A minibinder against an ArsR family transcriptional regulator

The target was an ArsR family transcriptional regulator from a Bacteroidota bacterium.

Target sequence: MNTHTSIPKVQIAMEKCGYQSLHLMDDPDKLKRVARLMKTVGHPSRILIIDLLLEQDRLPVKDIYEAVDISQSSASQHLKALEDVGILISEREGKHICYMIQNNQVRNLLGCVTACTDC

Starting binder sequence: QSKEEEFAELLERLSNSESDDETVRIVLEIQRFFQRVGFPEAKKEGDPKAFRIFAIMKALFNLAAQ

Predicted structure:
Amino acid sequence: MNTHTSIPKVQIAMEKCGYQSLHLMDDPDKLKRVARLMKTVGHPSRILIIDLLLEQDRLPVKDIYEAVDISQSSASQHLKALEDVGILISEREGKHICYMIQNNQVRNLLGCVTACTDC
Amino acid sequence: QSKEEEFAELLERLSNSESDDETVRIVLEIQRFFQRVGFPEAKKEGDPKAFRIFAIMKALFNLAAQ
Repeated sequence: MNTHTSIPKVQIAMEKCGYQSLHLMDDPDKLKRVARLMKTVGHPSRILIIDLLLEQDRLPVKDIYEAVDISQSSASQHLKALEDVGILISEREGKHICYMIQNNQVRNLLGCVTACTDC
Repeated sequence: QSKEEEFAELLERLSNSESDDETVRIVLEIQRFFQRVGFPEAKKEGDPKAFRIFAIMKALFNLAAQ
């Protein structure tokens, strides 16, 4: 039996820099999941946080809200939302909580797109 | 209407959507926008921050569709 829930084909996605035609109309449930994720991440401040963390390896929450110029409470809400959907991960370092891009696969996919800005 | 303004409007509508059906419609508009806008050829001479935001959103869209 073919498994429909196999591990995402990350290697194929890594071979192509983000410009893929998506057949979302053929899979209504996937379309809904994509839509919910896009609504979660489609906030300007959240995108700026991602861009900041692509450039910096890891940052404590204070450095993030100062760099993006938002309140601490707004930053905490955005960081939590991004962590909940699997884009970011947090680690405690002493009395500080630091955030970073969840793993090398996510970082490489996002970095491939930004590296193409020199093309 | 510039590409940056069009994309910002799409994101605002997405943020304000109130149902799954509305959110889906807006995401399909964003997909069509990505298909019309040639990436990455427009990147160096426009607003670099706006293009980075656009590029990140397109990458996340592709990742989510996996």

All structures and binding outcomes here came from computational models of the complex, and none was measured.

The first candidate combined L60T and F61L in the binder's fourth helix, and the pair greatly helped predicted binding. L60 had rested against target V41, I87 and L110, whereas the smaller threonine met L37, M38 and V41. Leucine at 61 kept the phenylalanine's contacts with target L22 and M38 but gave up L24 and V34. Binder F39, I56 and A59 gained contacts, while K49 and Q66 lost some. Less bulk may have let the helix settle differently, though neither edit could be credited alone. This candidate became the incumbent.

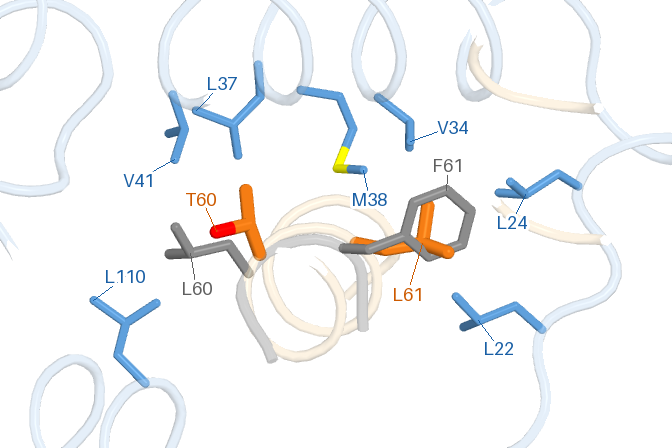
L60T and F61L near target L22, L37, M38 and V41, with old side chains gray, new ones orange and target residues blue. These views use one predicted model apiece and draw its polar contacts as dashes; the text counts only contacts that most of the models share.

A59Y, in the same helix, rendered the binder far weaker than the incumbent in the prediction. The alanine had touched target L110, whereas the tyrosine lay against L109, C112 and V113. The ring was perhaps too large to sit where the methyl group had been. Alanine was retained.

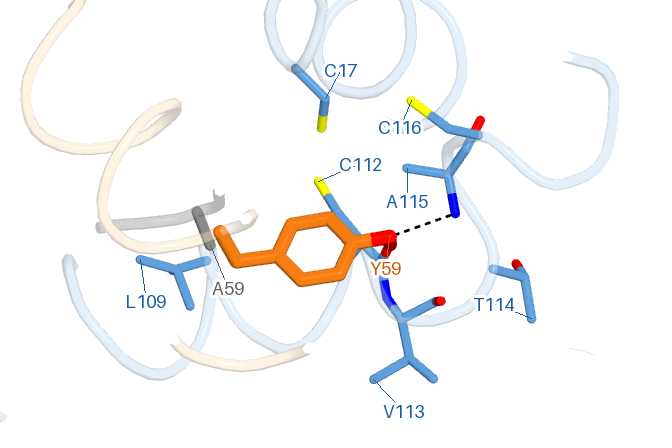
A59Y beside target L109, C112 and V113.

The effect of V24I, in the second helix, was to leave predicted affinity about the same. Both side chains packed against target L31 and K32, so the extra carbon found no new partner. The incumbent stood.

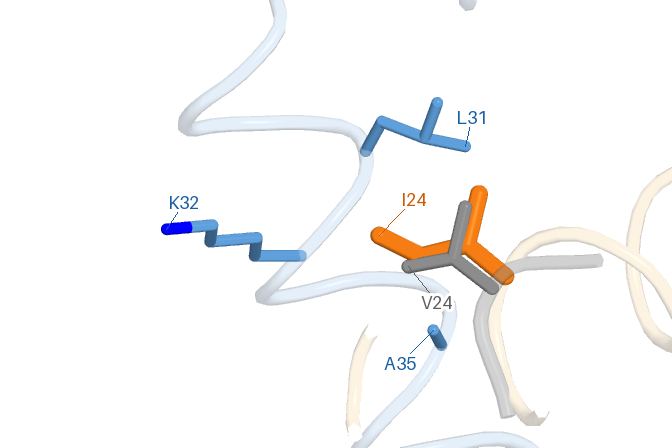
V24I beside target L31, K32 and A35.

What L14W with T60V produced was much weaker predicted binding. In the first helix, binder L14 had packed against target M38 and K39 and made a backbone hydrogen bond to K39, while T60 had met L37, M38 and V41. The candidate could not be placed reliably on the target, so its contacts offered no explanation. Tryptophan may have crowded the site, or the threonine hydroxyl may have been missed. Both edits were dropped.

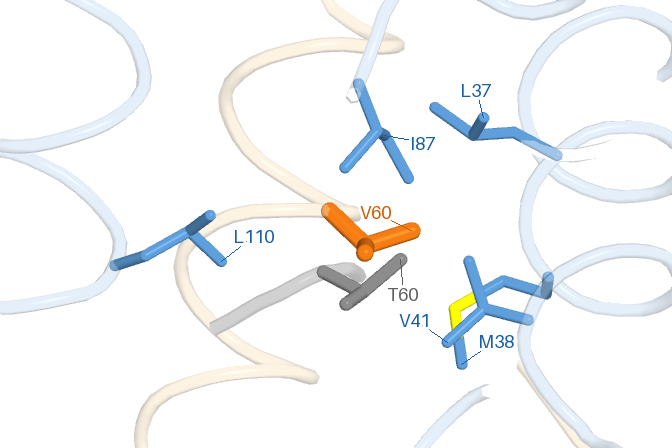
T60V with target L37, M38 and V41.

Next came I30M with N62I, which helped predicted binding. In the second helix, I30 had only grazed target M38, and the longer, flexible methionine packed against it. In the fourth, N62 had skimmed target Q20 and L22, and isoleucine instead lay against C17 and Y19. Two marginal contacts had become nonpolar packing, a plausible source of the gain, although their shares were unknown. Both edits passed into the new incumbent.

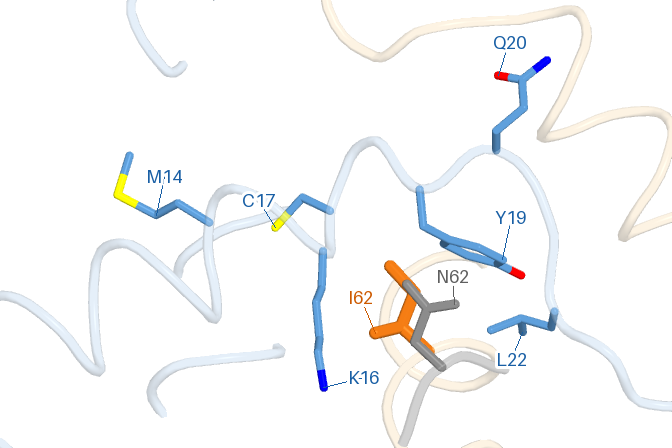
N62I among target C17, Y19, Q20 and L22.

Q31H left the binder about as potent as the incumbent in the model. This second-helix glutamine had formed a hydrogen bond with the backbone of target L22. Histidine bonded to Y19 instead and packed against Y19 and L24, and binder Q35 also reached Y19. One set of interactions apparently replaced another of similar worth, and glutamine stayed.

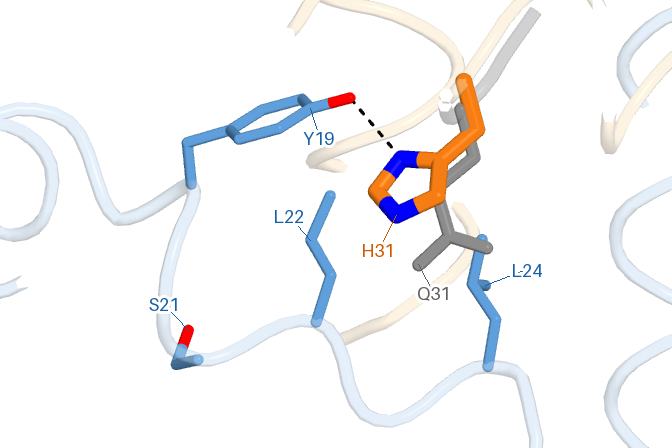
Q31H near target Y19, L22 and L24.

As for N16W, at the end of the first helix, it kept computed affinity essentially unchanged. Asparagine and tryptophan alike only brushed target K39, so the large ring had little to bury itself against. Binder I62 picked up a contact with target L109 elsewhere, but the edit was not adopted.

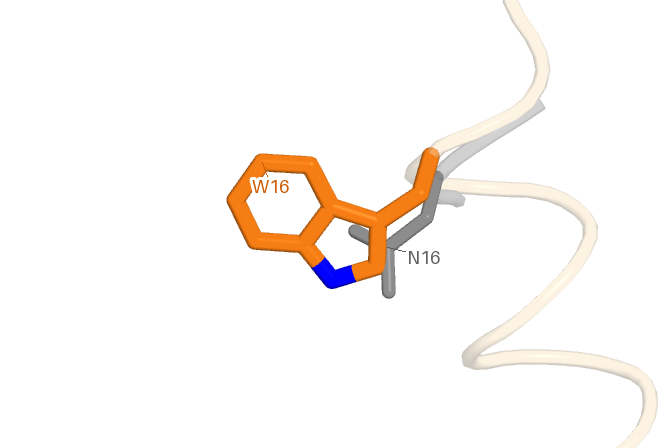
N16W, with no target residue close enough to be drawn.

V27I together with I53W produced far weaker modelled binding. Position 27, in the second helix, packed against target A35 and M38 with either side chain. In the fourth helix, tryptophan kept the contact of I53 with target I47 and added P44. However, binder D20 lost its salt bridge to target R36, and binder V24 lost touch with K32. The added bulk of either edit may have displaced the second helix. Neither was kept.

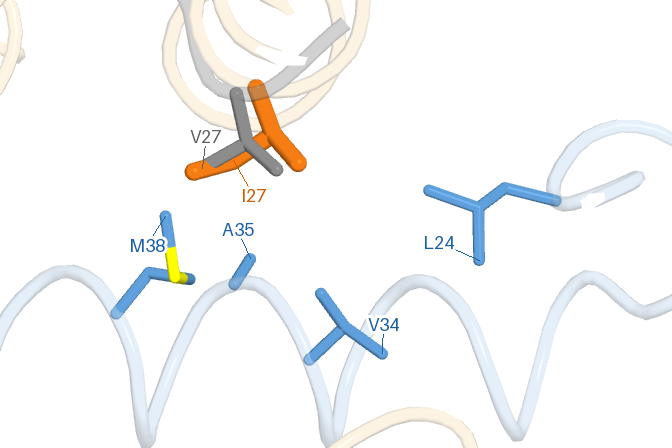
V27I facing target A35 and M38.

The following candidate carried D20E and R52W, which badly hurt predicted binding. At the start of the second helix, glutamate preserved the salt bridge to target R36 and also touched K32, which binder V24 no longer reached. In the fourth helix, R52 had packed against and paired with target D51, whereas the uncharged tryptophan met only T114. Losing that charge pair was the likelier cause, though the edits were not tested apart. The incumbent remained.

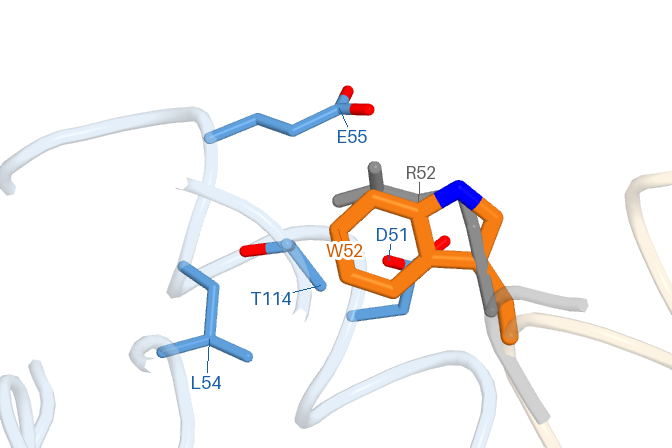
R52W near target D51 and T114.

K49H and A64W, both in the fourth helix, rendered the binder much less potent in the prediction. K49 had lain against target L48, and histidine found no lasting partner. A64 had fitted against target V34 and L37, but tryptophan retained only L37. A site suited to a methyl group may have had no room for an indole, although the lost lysine contact could also have mattered. The pair was discarded.

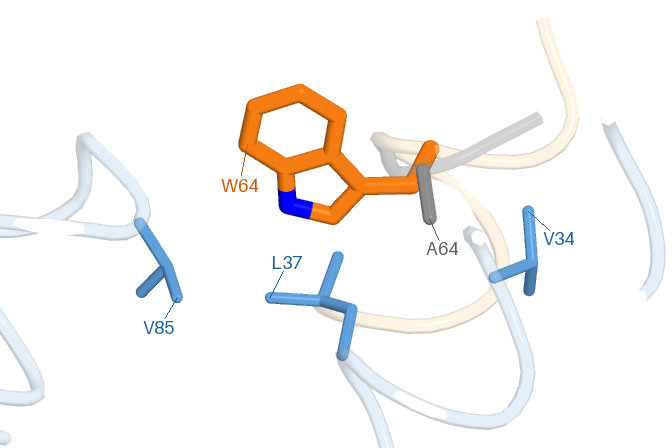
A64W beside target V34 and L37.

The joint effect of F34Y and K43Q was to lower predicted affinity. F34, in the second helix, had just reached target M38, and tyrosine made no consistent contact. In the third helix, K43 had lacked a steady partner, and glutamine merely grazed target T117. These small shifts did not explain the decline, and neither edit was carried forward.

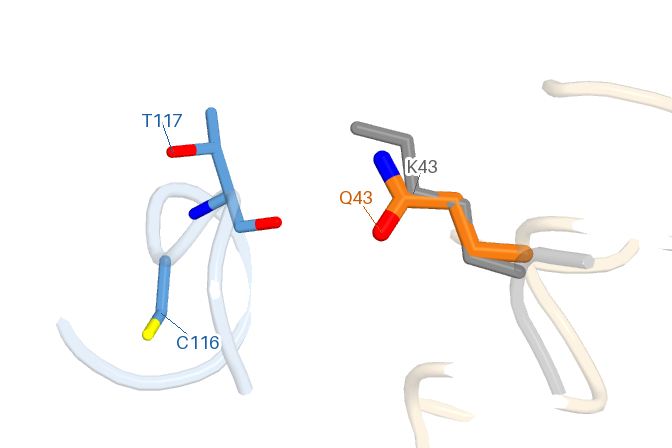
K43Q near target C116 and T117.

What A59N produced was tighter predicted binding. The alanine by then packed against target L110 and V113. Asparagine packed against L109 and L110 and formed hydrogen bonds to their backbone, while binder A55 lost its contact with target T114. A short amide can satisfy exposed main-chain groups even among hydrophobic residues, which probably explained why it suited a position where the bulky tyrosine had fared poorly. This candidate became the incumbent.

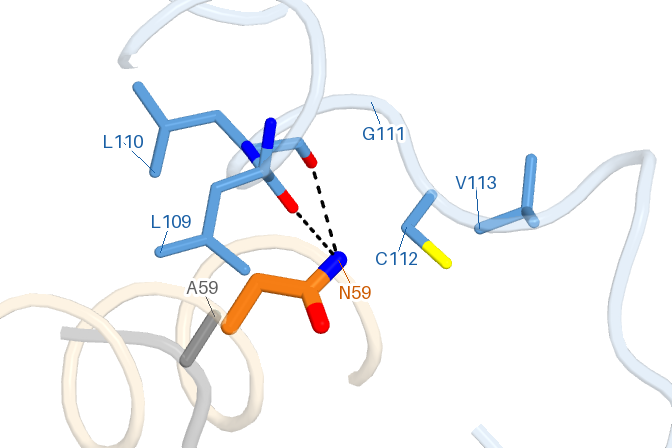
A59N beside target L109 and L110.

Turning to F39Y, in the third helix, the edit made no clear difference to predicted binding. Phenylalanine had lightly touched target C112, and tyrosine packed against V113. Its hydroxyl gained no hydrogen bond to the target, and phenylalanine was retained.

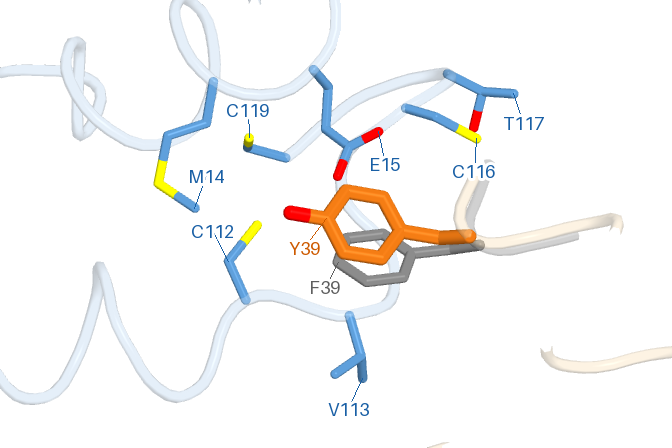
F39Y near target C112 and V113.

L14Y with A65Q rendered the binder far weaker than the incumbent in the model. L14 had packed against target M38 and K39, with a backbone hydrogen bond to K39, and A65, at the end of the fourth helix, had bonded through its backbone to target K30. No trustworthy bound arrangement emerged, so the new contacts were unknown. Both aromatic replacements of L14 had now coincided with this result, suggesting limited room, but each came with a second edit. The incumbent stood.

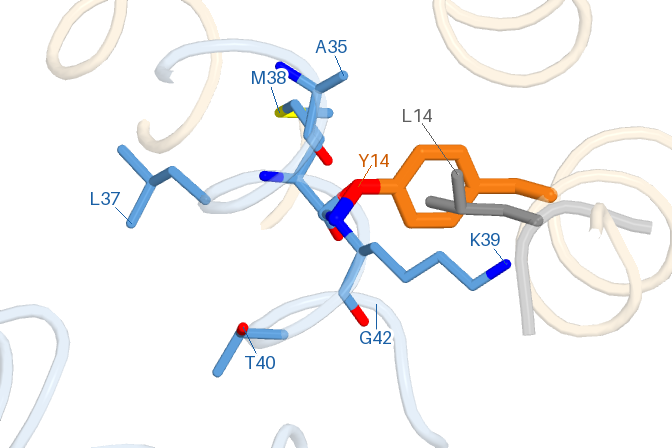
L14Y near target M38 and K39.

The effect of S15A with P40S was to keep predicted affinity roughly level. Position 15, in the first helix, held its hydrogen bond to target K39, as expected for a bond made by the backbone. In the third helix, P40 had had no stable contact, and serine only skimmed target T117 and D118. Binder F39 gained target C116, while binder L11 lost G42. The edits were left out.

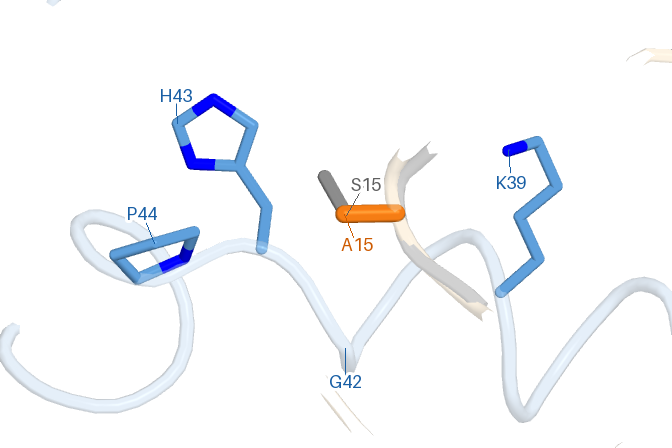
S15A near target K39 and G42.

What V24L with L63Q produced was much weaker computed binding. Leucine at 24 kept the valine's contact with target L31 and added A35. In the fourth helix, glutamine at 63 still met target L109, but set a polar amide where leucine had offered hydrocarbon, and neighbouring binder A64 lost target L37. Poorer hydrophobic packing there was a reasonable explanation, yet the tolerance of isoleucine at 24 did not clear the differently shaped leucine. Neither edit was kept.

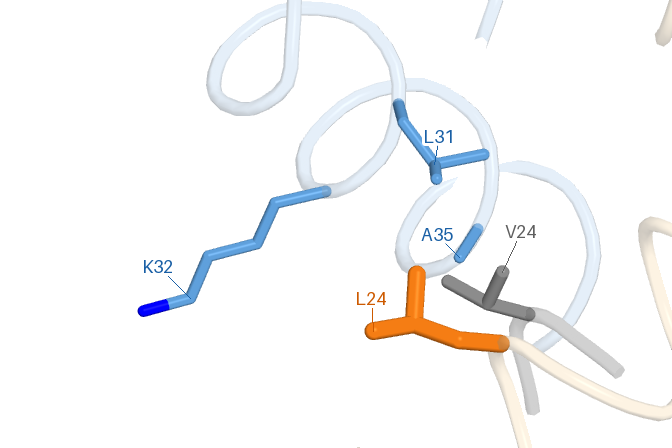
V24L beside target L31, K32 and A35.

The best design overall carried I30M, A59N, L60T, F61L and N62I. It was predicted to bind far better than the starting design, with a confidently modelled interface.

Final binder sequence: QSKEEEFAELLERLSNSESDDETVRIVLEMQRFFQRVGFPEAKKEGDPKAFRIFAIMKNTLILAAQ

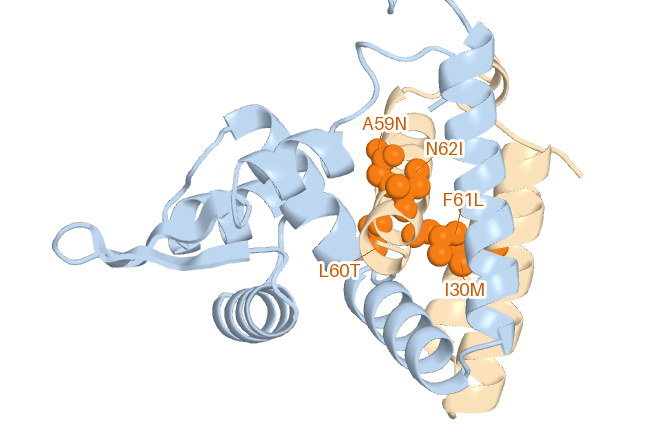
The final complex, with the target pale blue, the binder pale orange and the side chains that differ from the start as orange spheres.

The predictions favored a binder that covered the target's helical surface around M38 with moderately sized, mostly nonpolar side chains. Binder L14, V27, M30, M57, T60 and L61 converged on that methionine, with the smaller threonine and leucine at 60 and 61 preferred as a pair. Around them, binder V24 and L28 covered target L31, I53 and I56 covered I47, I62 and L63 covered L109, and the small A64 fitted against V34 and L37.

Polar groups were favored where they had a definite partner: a short amide at binder 59 for the backbone of target L109 and L110, an acid at 20 for target R36, and arginine at 52 for target D51. Backbone hydrogen bonds to target K39 and K30 completed the interface. The edits tried at binder 15, 16, 31, 39 and 40 offered no clear gain. The predictions argued against large aromatic rings within the interface, most directly at 59 and, from paired edits only, at 14, 52, 53 and 64, and more tentatively against a polar side chain at 63.